# A nanobody against a KTSC domain

A tryptophan, borne on a β-strand, was the most distinctive residue of the site studied here, which also took in neighbouring strands, loops and a stretch of helix. The target was a KTSC domain-containing protein from an unclassified Caudoviricetes virus, and the binder was a nanobody. All structures and outcomes below were model predictions, untested by experiment.

Target: MALPGEMLKVTFPAKIYIASTMYEFSVELDYTFWEDGSYTTFQVRMLVPGWPESVFPLQFKESLLKDQNFKSQMTKHIQKVRHYELNGG

Starting nanobody: QVQLQESGGGLVQPGGSLRLSCAASGDTSSIEFSGWYRQSPGKQRELVATIFRDGIAKHVYSVKGRFTISRENAKNAWYLQMNSLKPEDTGVYYCHAQLPGFQQSWGQGTQVTVSS

The two are predicted to dock like this:
């Protein structure tokens, strides 16, 4: 079971809009969570088979962390992992 | 670019106290949040405490109530007050700054040894 403050990774399929088109990318986060249920993200990686992660500009990745739709997806998956660990599955 | 330098480590008996300091230089206005990590021999570096721009401080469970992170914006510095030290707190303590573009800056580390 992960403790608050531990460095964790989560990978999830994220729905991301580019020029009004919805794409689904596998996204990996480096994060930690706190006792109050909040979390802090340190890194976002876009995982697209056959493409190096470097094809995504840093400004694009920074904009995702400000986007409310993406933030909601991050929170959902981080809380799902935390709920799974607290309840054993 | 941001450069970090720790100070204040040392040898202390169990139950004792130390205060670590981190001095930041360079583009310090770019720091998104900052904190302290520690690393014991043979283990991964672990987060100890974080302080955010709004002044909210967060501590990991194992140090809560014993350690306090604080920040002095006028000096571009933050501190870790460590009280009630235990042998398991022994390790190298690194100050940390999170920068734009998912970049991070680290100090070189300061040794804290808690031993009788």
């Amino acid at each position: 079971m992960a403790l608050p403050g531990e460095m964790l990774k989560v990978t999830f399929p994220a729905k991301i809009y580019i020029a009004s088109t919805m794409y689904e990318f596998s996204v990996e986060l480096d994060y930690t969570f706190w006792e109050d249920g909040s979390y802090t993200t340190f890194q976002v990686r876009m995982l697209v088979p056959g493409w190096p992660e470097s094809v995504f500009p840093l400004q694009f990745k920074e904009s995702l962390l400000k986007d409310q739709n993406f933030k909601s997806q991050m929170t959902k998956h981080i809380q799902k992992v935390r709920h799974y660990e607290l309840n054993g599955g | 670019q941001v450069q970090l330098q720790e100070s204040g480590g040392g040898l202390v008996q169990p139950g004792g106290s130390l205060r670590l300091s981190c001095a930041a230089s360079g583009d310090t206005s770019s720091i998104e949040f900052s904190g302290w990590y520690r690393q014991s021999p043979g283990k991964q570096r672990e987060l100890v405490a974080t302080i955010f721009r709004d002044g909210i401080a967060k501590h990991v469970y194992s140090v809560k109530g014993r350690f306090t992170i604080s920040r002095e914006n006028a000096k571009n510095a933050w501190y870790l007050q460590m009280n009630s030290l235990k042998p398991e707190d022994t390790g190298v303590y690194y100050c940390h700054a999170q920068l734009p573009g998912f970049q991070q800056s680290w100090g070189q580390g300061t040794q804290v040894t808690v031993s009788s």

Residues are numbered sequentially along each chain, not by an antibody scheme. In the starting model, the nanobody's framework and CDR2 met the target's Trp34, CDR1 lay against Thr40 and Phe42, and CDR3 reached from Phe42 to the helix. Each variant was made from the running best and compared with it.

## 1. Phenylalanine 102 to lysine

Changing phenylalanine 102 to lysine, in CDR3, made the modelled interface deteriorate. The ring had packed against the target's Gln43, Val44, Lys61, Glu62 and Leu65, whereas the variant had no reliable placement. A flexible, charged chain was probably a poor substitute beside valine and leucine.

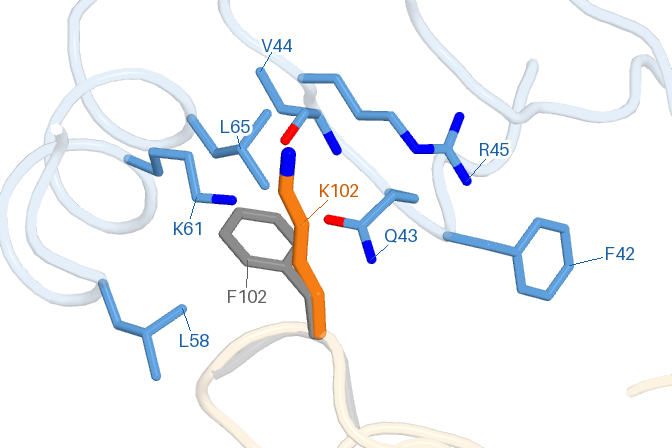
Phenylalanine 102 to lysine, overlaid on the earlier pose near target Val44, Lys61 and Leu65, with the old side chain gray, the new one orange and target residues blue. The close-ups each come from a single predicted structure, whose polar contacts are dashed; the text counts only contacts that most of the models share.

## 2. Threonine 50 to lysine

With threonine 50 changed to lysine in CDR2, the modelled interface deteriorated. Threonine had rested against the target's Trp34, and without it the model found no convincing arrangement. The space beside the indole may have been too confined for a long, charged residue.

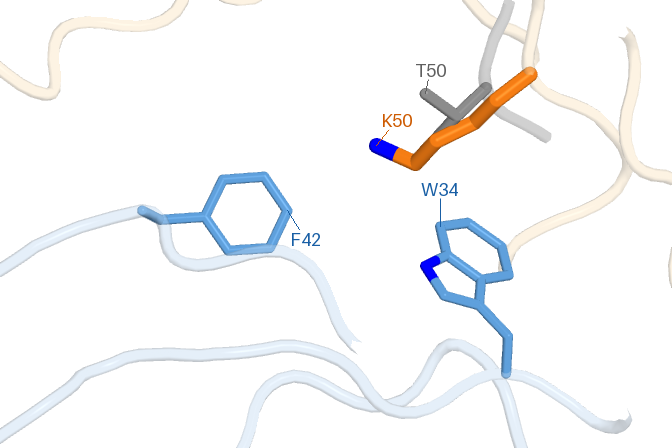
Threonine 50 to lysine, with target Trp34 and Phe42.

## 3. Phenylalanine 102 to tyrosine

The mutation of phenylalanine 102 to tyrosine improved the modelled interface, and this variant became the running best. The ring kept the target's Gln43, Val44 and Leu65 but exchanged Lys61 and Glu62 for Phe42, while the residue's backbone hydrogen-bonded to Gln43.

Nearby, the binder's Gln103 gained packing against Leu58 and its Gln104 a hydrogen bond to the Phe42 backbone, although Gly101 lost its bond to Glu62. The benefit seemed to come from CDR3 settling against the strand.

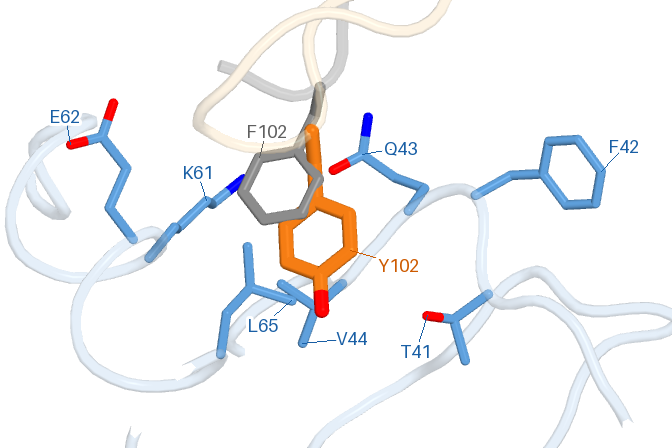
Phenylalanine 102 to tyrosine, with target Phe42, Gln43, Val44 and Leu65.

## 4. Phenylalanine 33 to tyrosine

When phenylalanine 33 was changed to tyrosine in CDR1, the modelled interface deteriorated sharply. Phenylalanine had lain against the target's Thr40 and Phe42; the variant could not be positioned with confidence. The added hydroxyl perhaps lacked room or a polar partner.

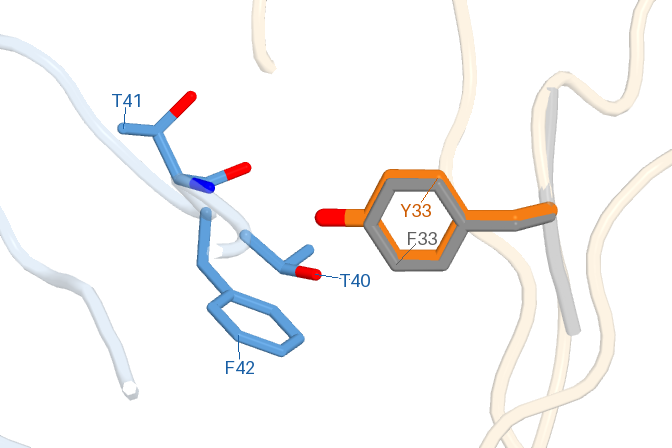
Phenylalanine 33 to tyrosine, overlaid on the earlier pose beside target Thr40, Thr41 and Phe42.

## 5. Lysine 58 to asparagine

A steep deterioration of the modelled interface followed the change of lysine 58 to asparagine in CDR2. Lysine had both packed against the target's Trp34 and formed a salt bridge with Asp36. Asparagine, short and neutral, presumably could not fill both roles, and no dependable pose emerged.

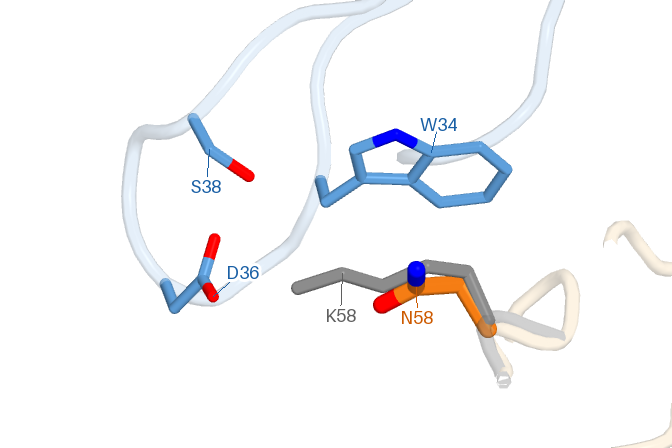
Lysine 58 to asparagine, overlaid on the earlier pose beside target Trp34, Asp36 and Ser38.

## 6. Glutamine 98 to methionine

Mutating glutamine 98 to methionine, in CDR3, caused the modelled interface to deteriorate severely. Glutamine had touched the target's Phe42 and hydrogen-bonded to its backbone. Methionine, which left the placement uncertain, may have occupied similar space without offering that bond in return.

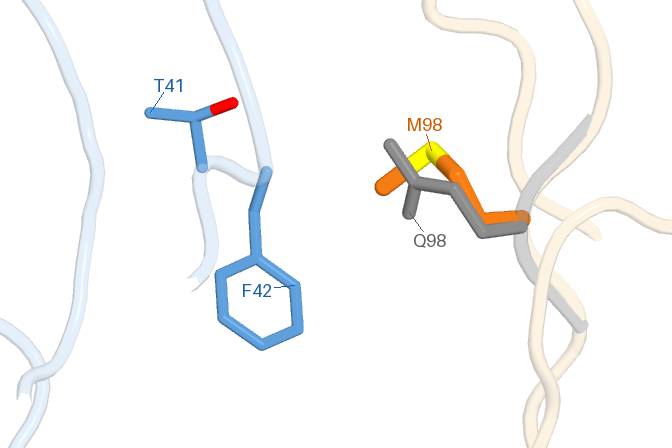
Glutamine 98 to methionine, overlaid on the earlier pose beside target Thr41 and Phe42.

## 7. Lysine 58 to phenylalanine

The modelled interface deteriorated greatly on changing lysine 58 to phenylalanine. No trustworthy pose remained. A ring could in principle pack against the target's Trp34 but could not form the salt bridge to Asp36. Together with the asparagine variant, this suggested that the positive charge mattered.

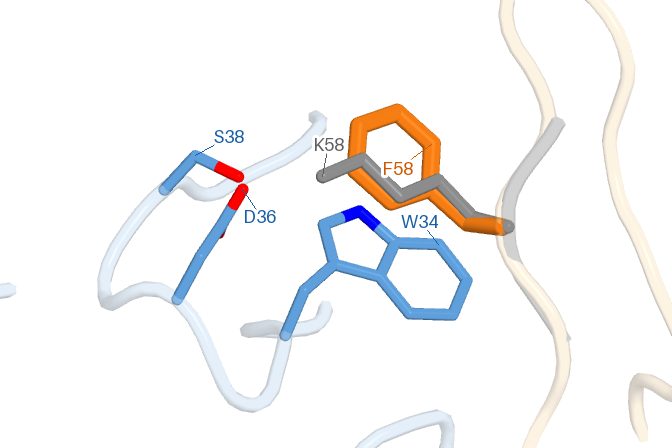
Lysine 58 to phenylalanine, overlaid on the earlier pose beside target Trp34, Asp36 and Ser38.

## 8. Proline 100 to valine

Changing proline 100 to valine, in CDR3, led the modelled interface to deteriorate. Proline had packed against the target's Glu62, which valine only grazed, and the binder's framework residue Leu47 lost contact with Gly5. The nanobody may have shifted as a whole, though the contacts did not establish why.

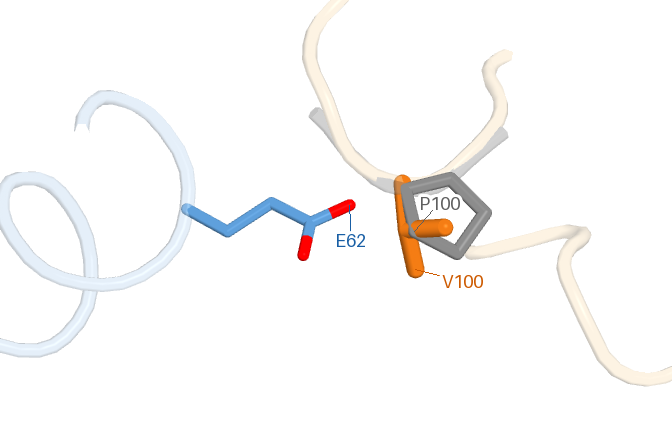
Proline 100 to valine, with target Glu62.

## 9. Glutamine 98 to phenylalanine

With glutamine 98 changed to phenylalanine, the modelled interface deteriorated drastically. Glutamine's packing and hydrogen bond at the target's Phe42 gave way to an unresolved placement. As with methionine, a large nonpolar side chain apparently fitted poorly beside the strand's backbone.

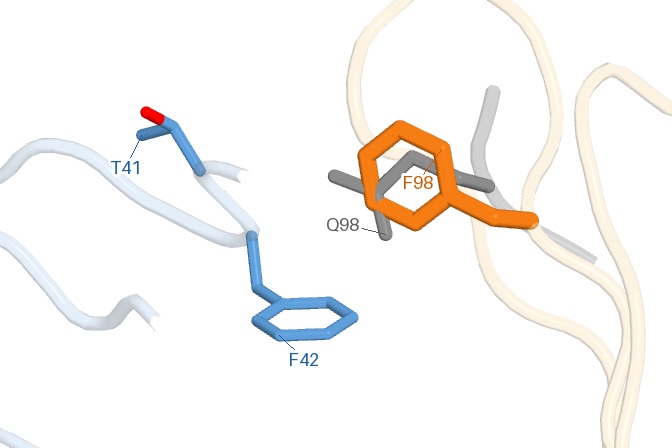
Glutamine 98 to phenylalanine, with target Thr41 and Phe42.

## 10. Glycine 101 to leucine

Changing glycine 101 to leucine, in CDR3, improved the modelled interface, and the mutation joined Tyr102 in the running best. Glycine had merely brushed the target's Leu58, Lys61 and Glu62, whereas leucine packed against Glu62 and Leu65. The binder's Leu47 also gained contact with Phe42, while Gln103 lost Leu58. Leucine probably supplied nonpolar surface that the helix could use.

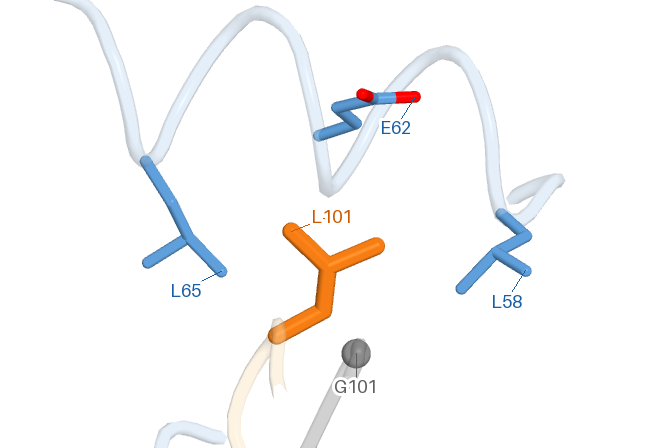
Glycine 101 to leucine, with target Leu58, Glu62 and Leu65.

## 11. Proline 100 to tyrosine

The mutation of proline 100 to tyrosine left the modelled interface essentially unchanged in quality, and it was not kept. In this background proline had no persistent target contact, while tyrosine packed against and hydrogen-bonded to the target's Glu62. Why these additions brought no gain was unclear.

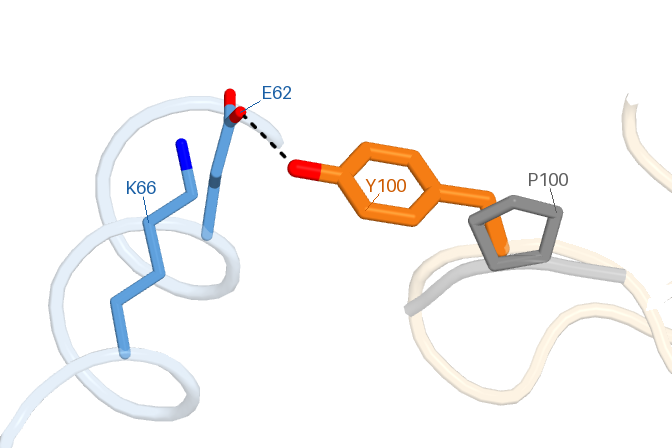
Proline 100 to tyrosine, with target Glu62 and Lys66.

## 12. Tyrosine 102 to alanine

On changing tyrosine 102 to alanine, the modelled interface deteriorated heavily. Tyrosine had spanned the target's Thr41, Phe42, Gln43, Val44 and Leu65, linking strand and helix. A methyl group could hardly cover that surface, which probably explained why the model no longer settled on a pose.

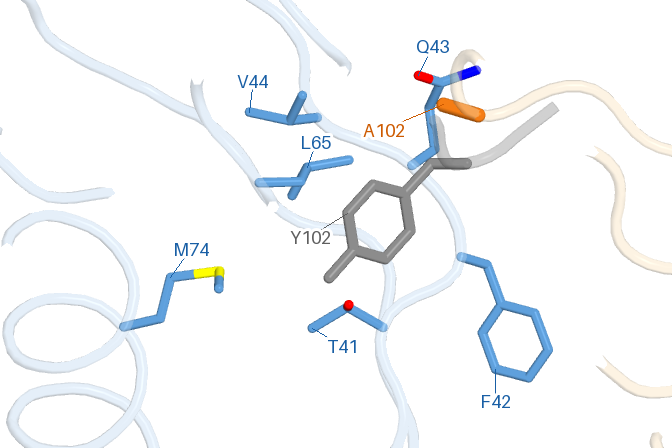
Tyrosine 102 to alanine, with target Thr41 to Val44, Leu65 and Met74.

## 13. Leucine 101 to proline

Changing leucine 101 to proline made the modelled interface deteriorate. Proline kept the target's Glu62 and touched Leu58 but gave up Leu65, and the binder's Leu47 lost Phe42. Its compact ring apparently lacked leucine's reach and may have constrained the loop.

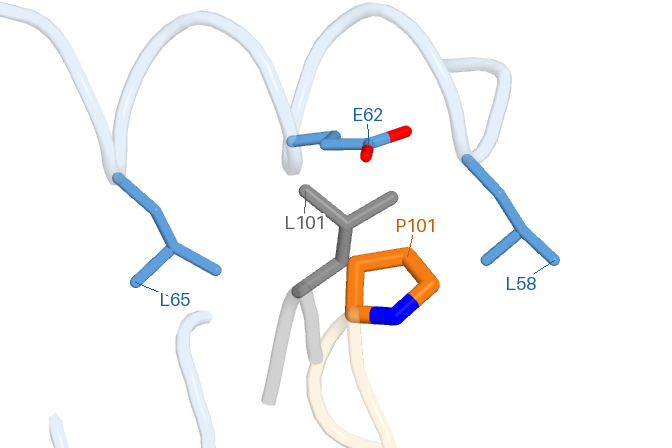
Leucine 101 to proline, with target Leu58, Glu62 and Leu65.

## 14. Tyrosine 102 to asparagine

With tyrosine 102 changed to asparagine, the modelled interface deteriorated profoundly. The broad contact with the target's strand and Leu65 was replaced by no credible arrangement. Lysine, alanine and asparagine had all fallen short here, pointing to a need for an aromatic ring.

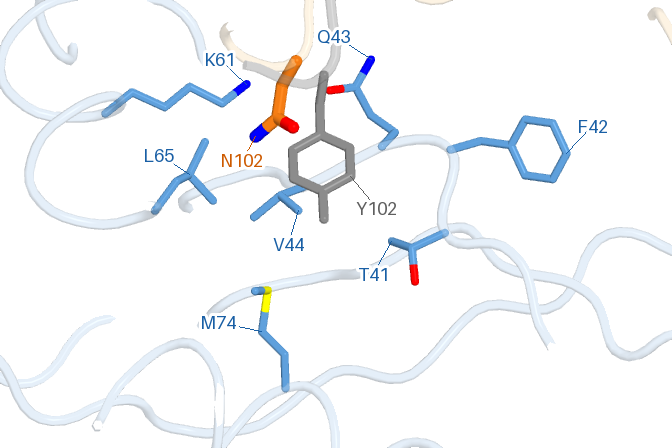
Tyrosine 102 to asparagine, overlaid on the earlier pose near target Thr41 to Val44 and Leu65.

## 15. Glutamine 98 to valine

Changing glutamine 98 to valine improved the modelled interface, and this variant became the running best. Valine gave up the hydrogen bond to the target's Phe42 backbone and scarcely touched that residue, but the binder's Leu101 gained a backbone hydrogen bond to Lys61.

Glutamine's bond was therefore dispensable here. A small, branched residue may have let CDR3 settle where methionine and phenylalanine crowded it, although those were tried before Leu101 was introduced.

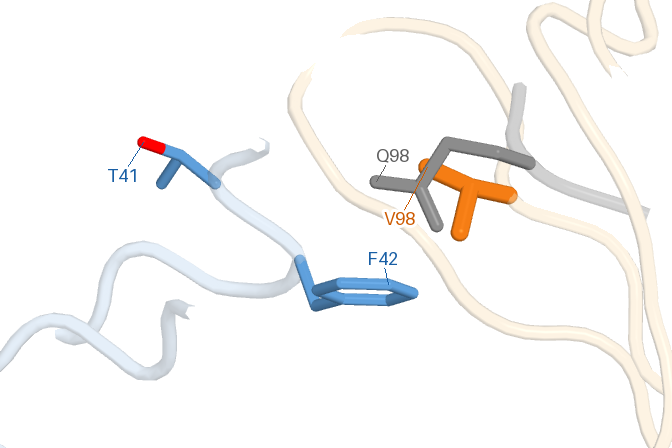
Glutamine 98 to valine, with target Thr41 and Phe42.

## 16. Leucine 101 to proline, with Val98

Changing leucine 101 to proline in the Val98 background caused the modelled interface to deteriorate sharply, leaving no secure pose. Leucine had by now packed against the target's Leu58, Glu62 and Leu65, with a backbone hydrogen bond to Lys61. Proline's shorter reach and restricted backbone plausibly cost more once this position contributed more.

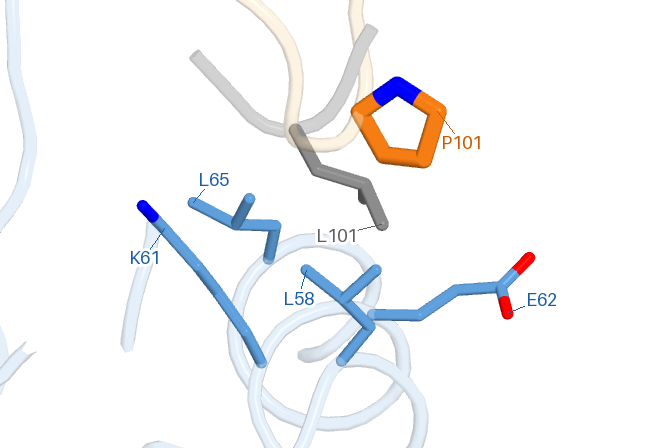
Leucine 101 to proline, overlaid on the earlier pose beside target Leu58, Lys61, Glu62 and Leu65.

## 17. Glutamine 103 to leucine

The modelled interface held about level when glutamine 103 was changed to leucine in CDR3, so glutamine stayed. It had packed against the target's Leu58, which the new leucine only skimmed. Added hydrophobicity seemed to offer little without a close fit.

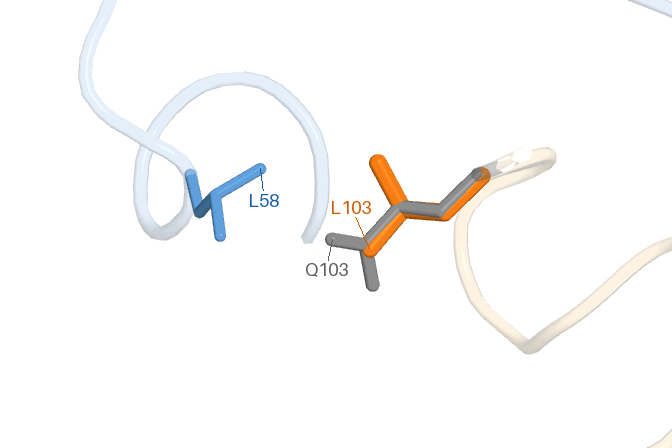
Glutamine 103 to leucine, with target Leu58.

## What the predictions favored

The best design overall was variant 15, carrying Val98, Leu101 and Tyr102. Its modelled interface was greatly improved over the start, though predicted with only moderate confidence.

Final nanobody: QVQLQESGGGLVQPGGSLRLSCAASGDTSSIEFSGWYRQSPGKQRELVATIFRDGIAKHVYSVKGRFTISRENAKNAWYLQMNSLKPEDTGVYYCHAVLPLYQQSWGQGTQVTVSS

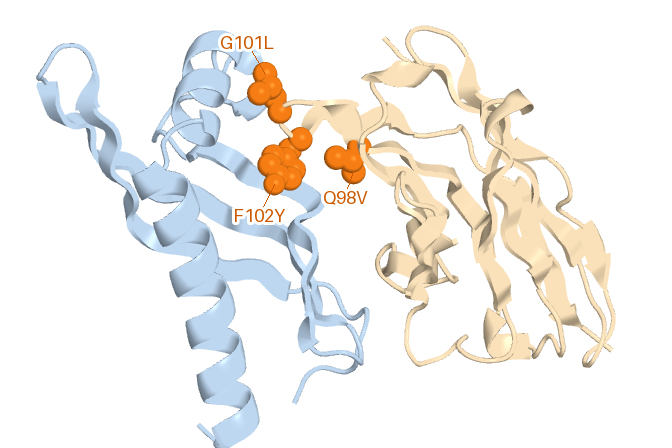
The final complex, with the target pale blue, the binder pale orange and side chains differing from the start as orange spheres.

In CDR3, the predictions favored an aromatic ring at position 102, preferably tyrosine, bridging the target's strand and Leu65. They favored leucine at 101 against the helix and a compact valine at 98. The substitutions tried at 100 and 103 brought no gain.

Elsewhere they favored keeping the binder's Phe33 against Thr40 and Phe42, Thr50 against Trp34, and Lys58 between Trp34 and Asp36. Framework contacts, including Leu47 on Trp34 and Phe42 and a salt bridge from Lys64 to Glu35, supported the model but were not probed by mutation.

The changes to avoid, by these predictions, were a hydroxyl on the ring at 33, lysine at 50, loss of charge at 58, large nonpolar residues at 98, valine at 100, proline at 101 and loss of the ring at 102.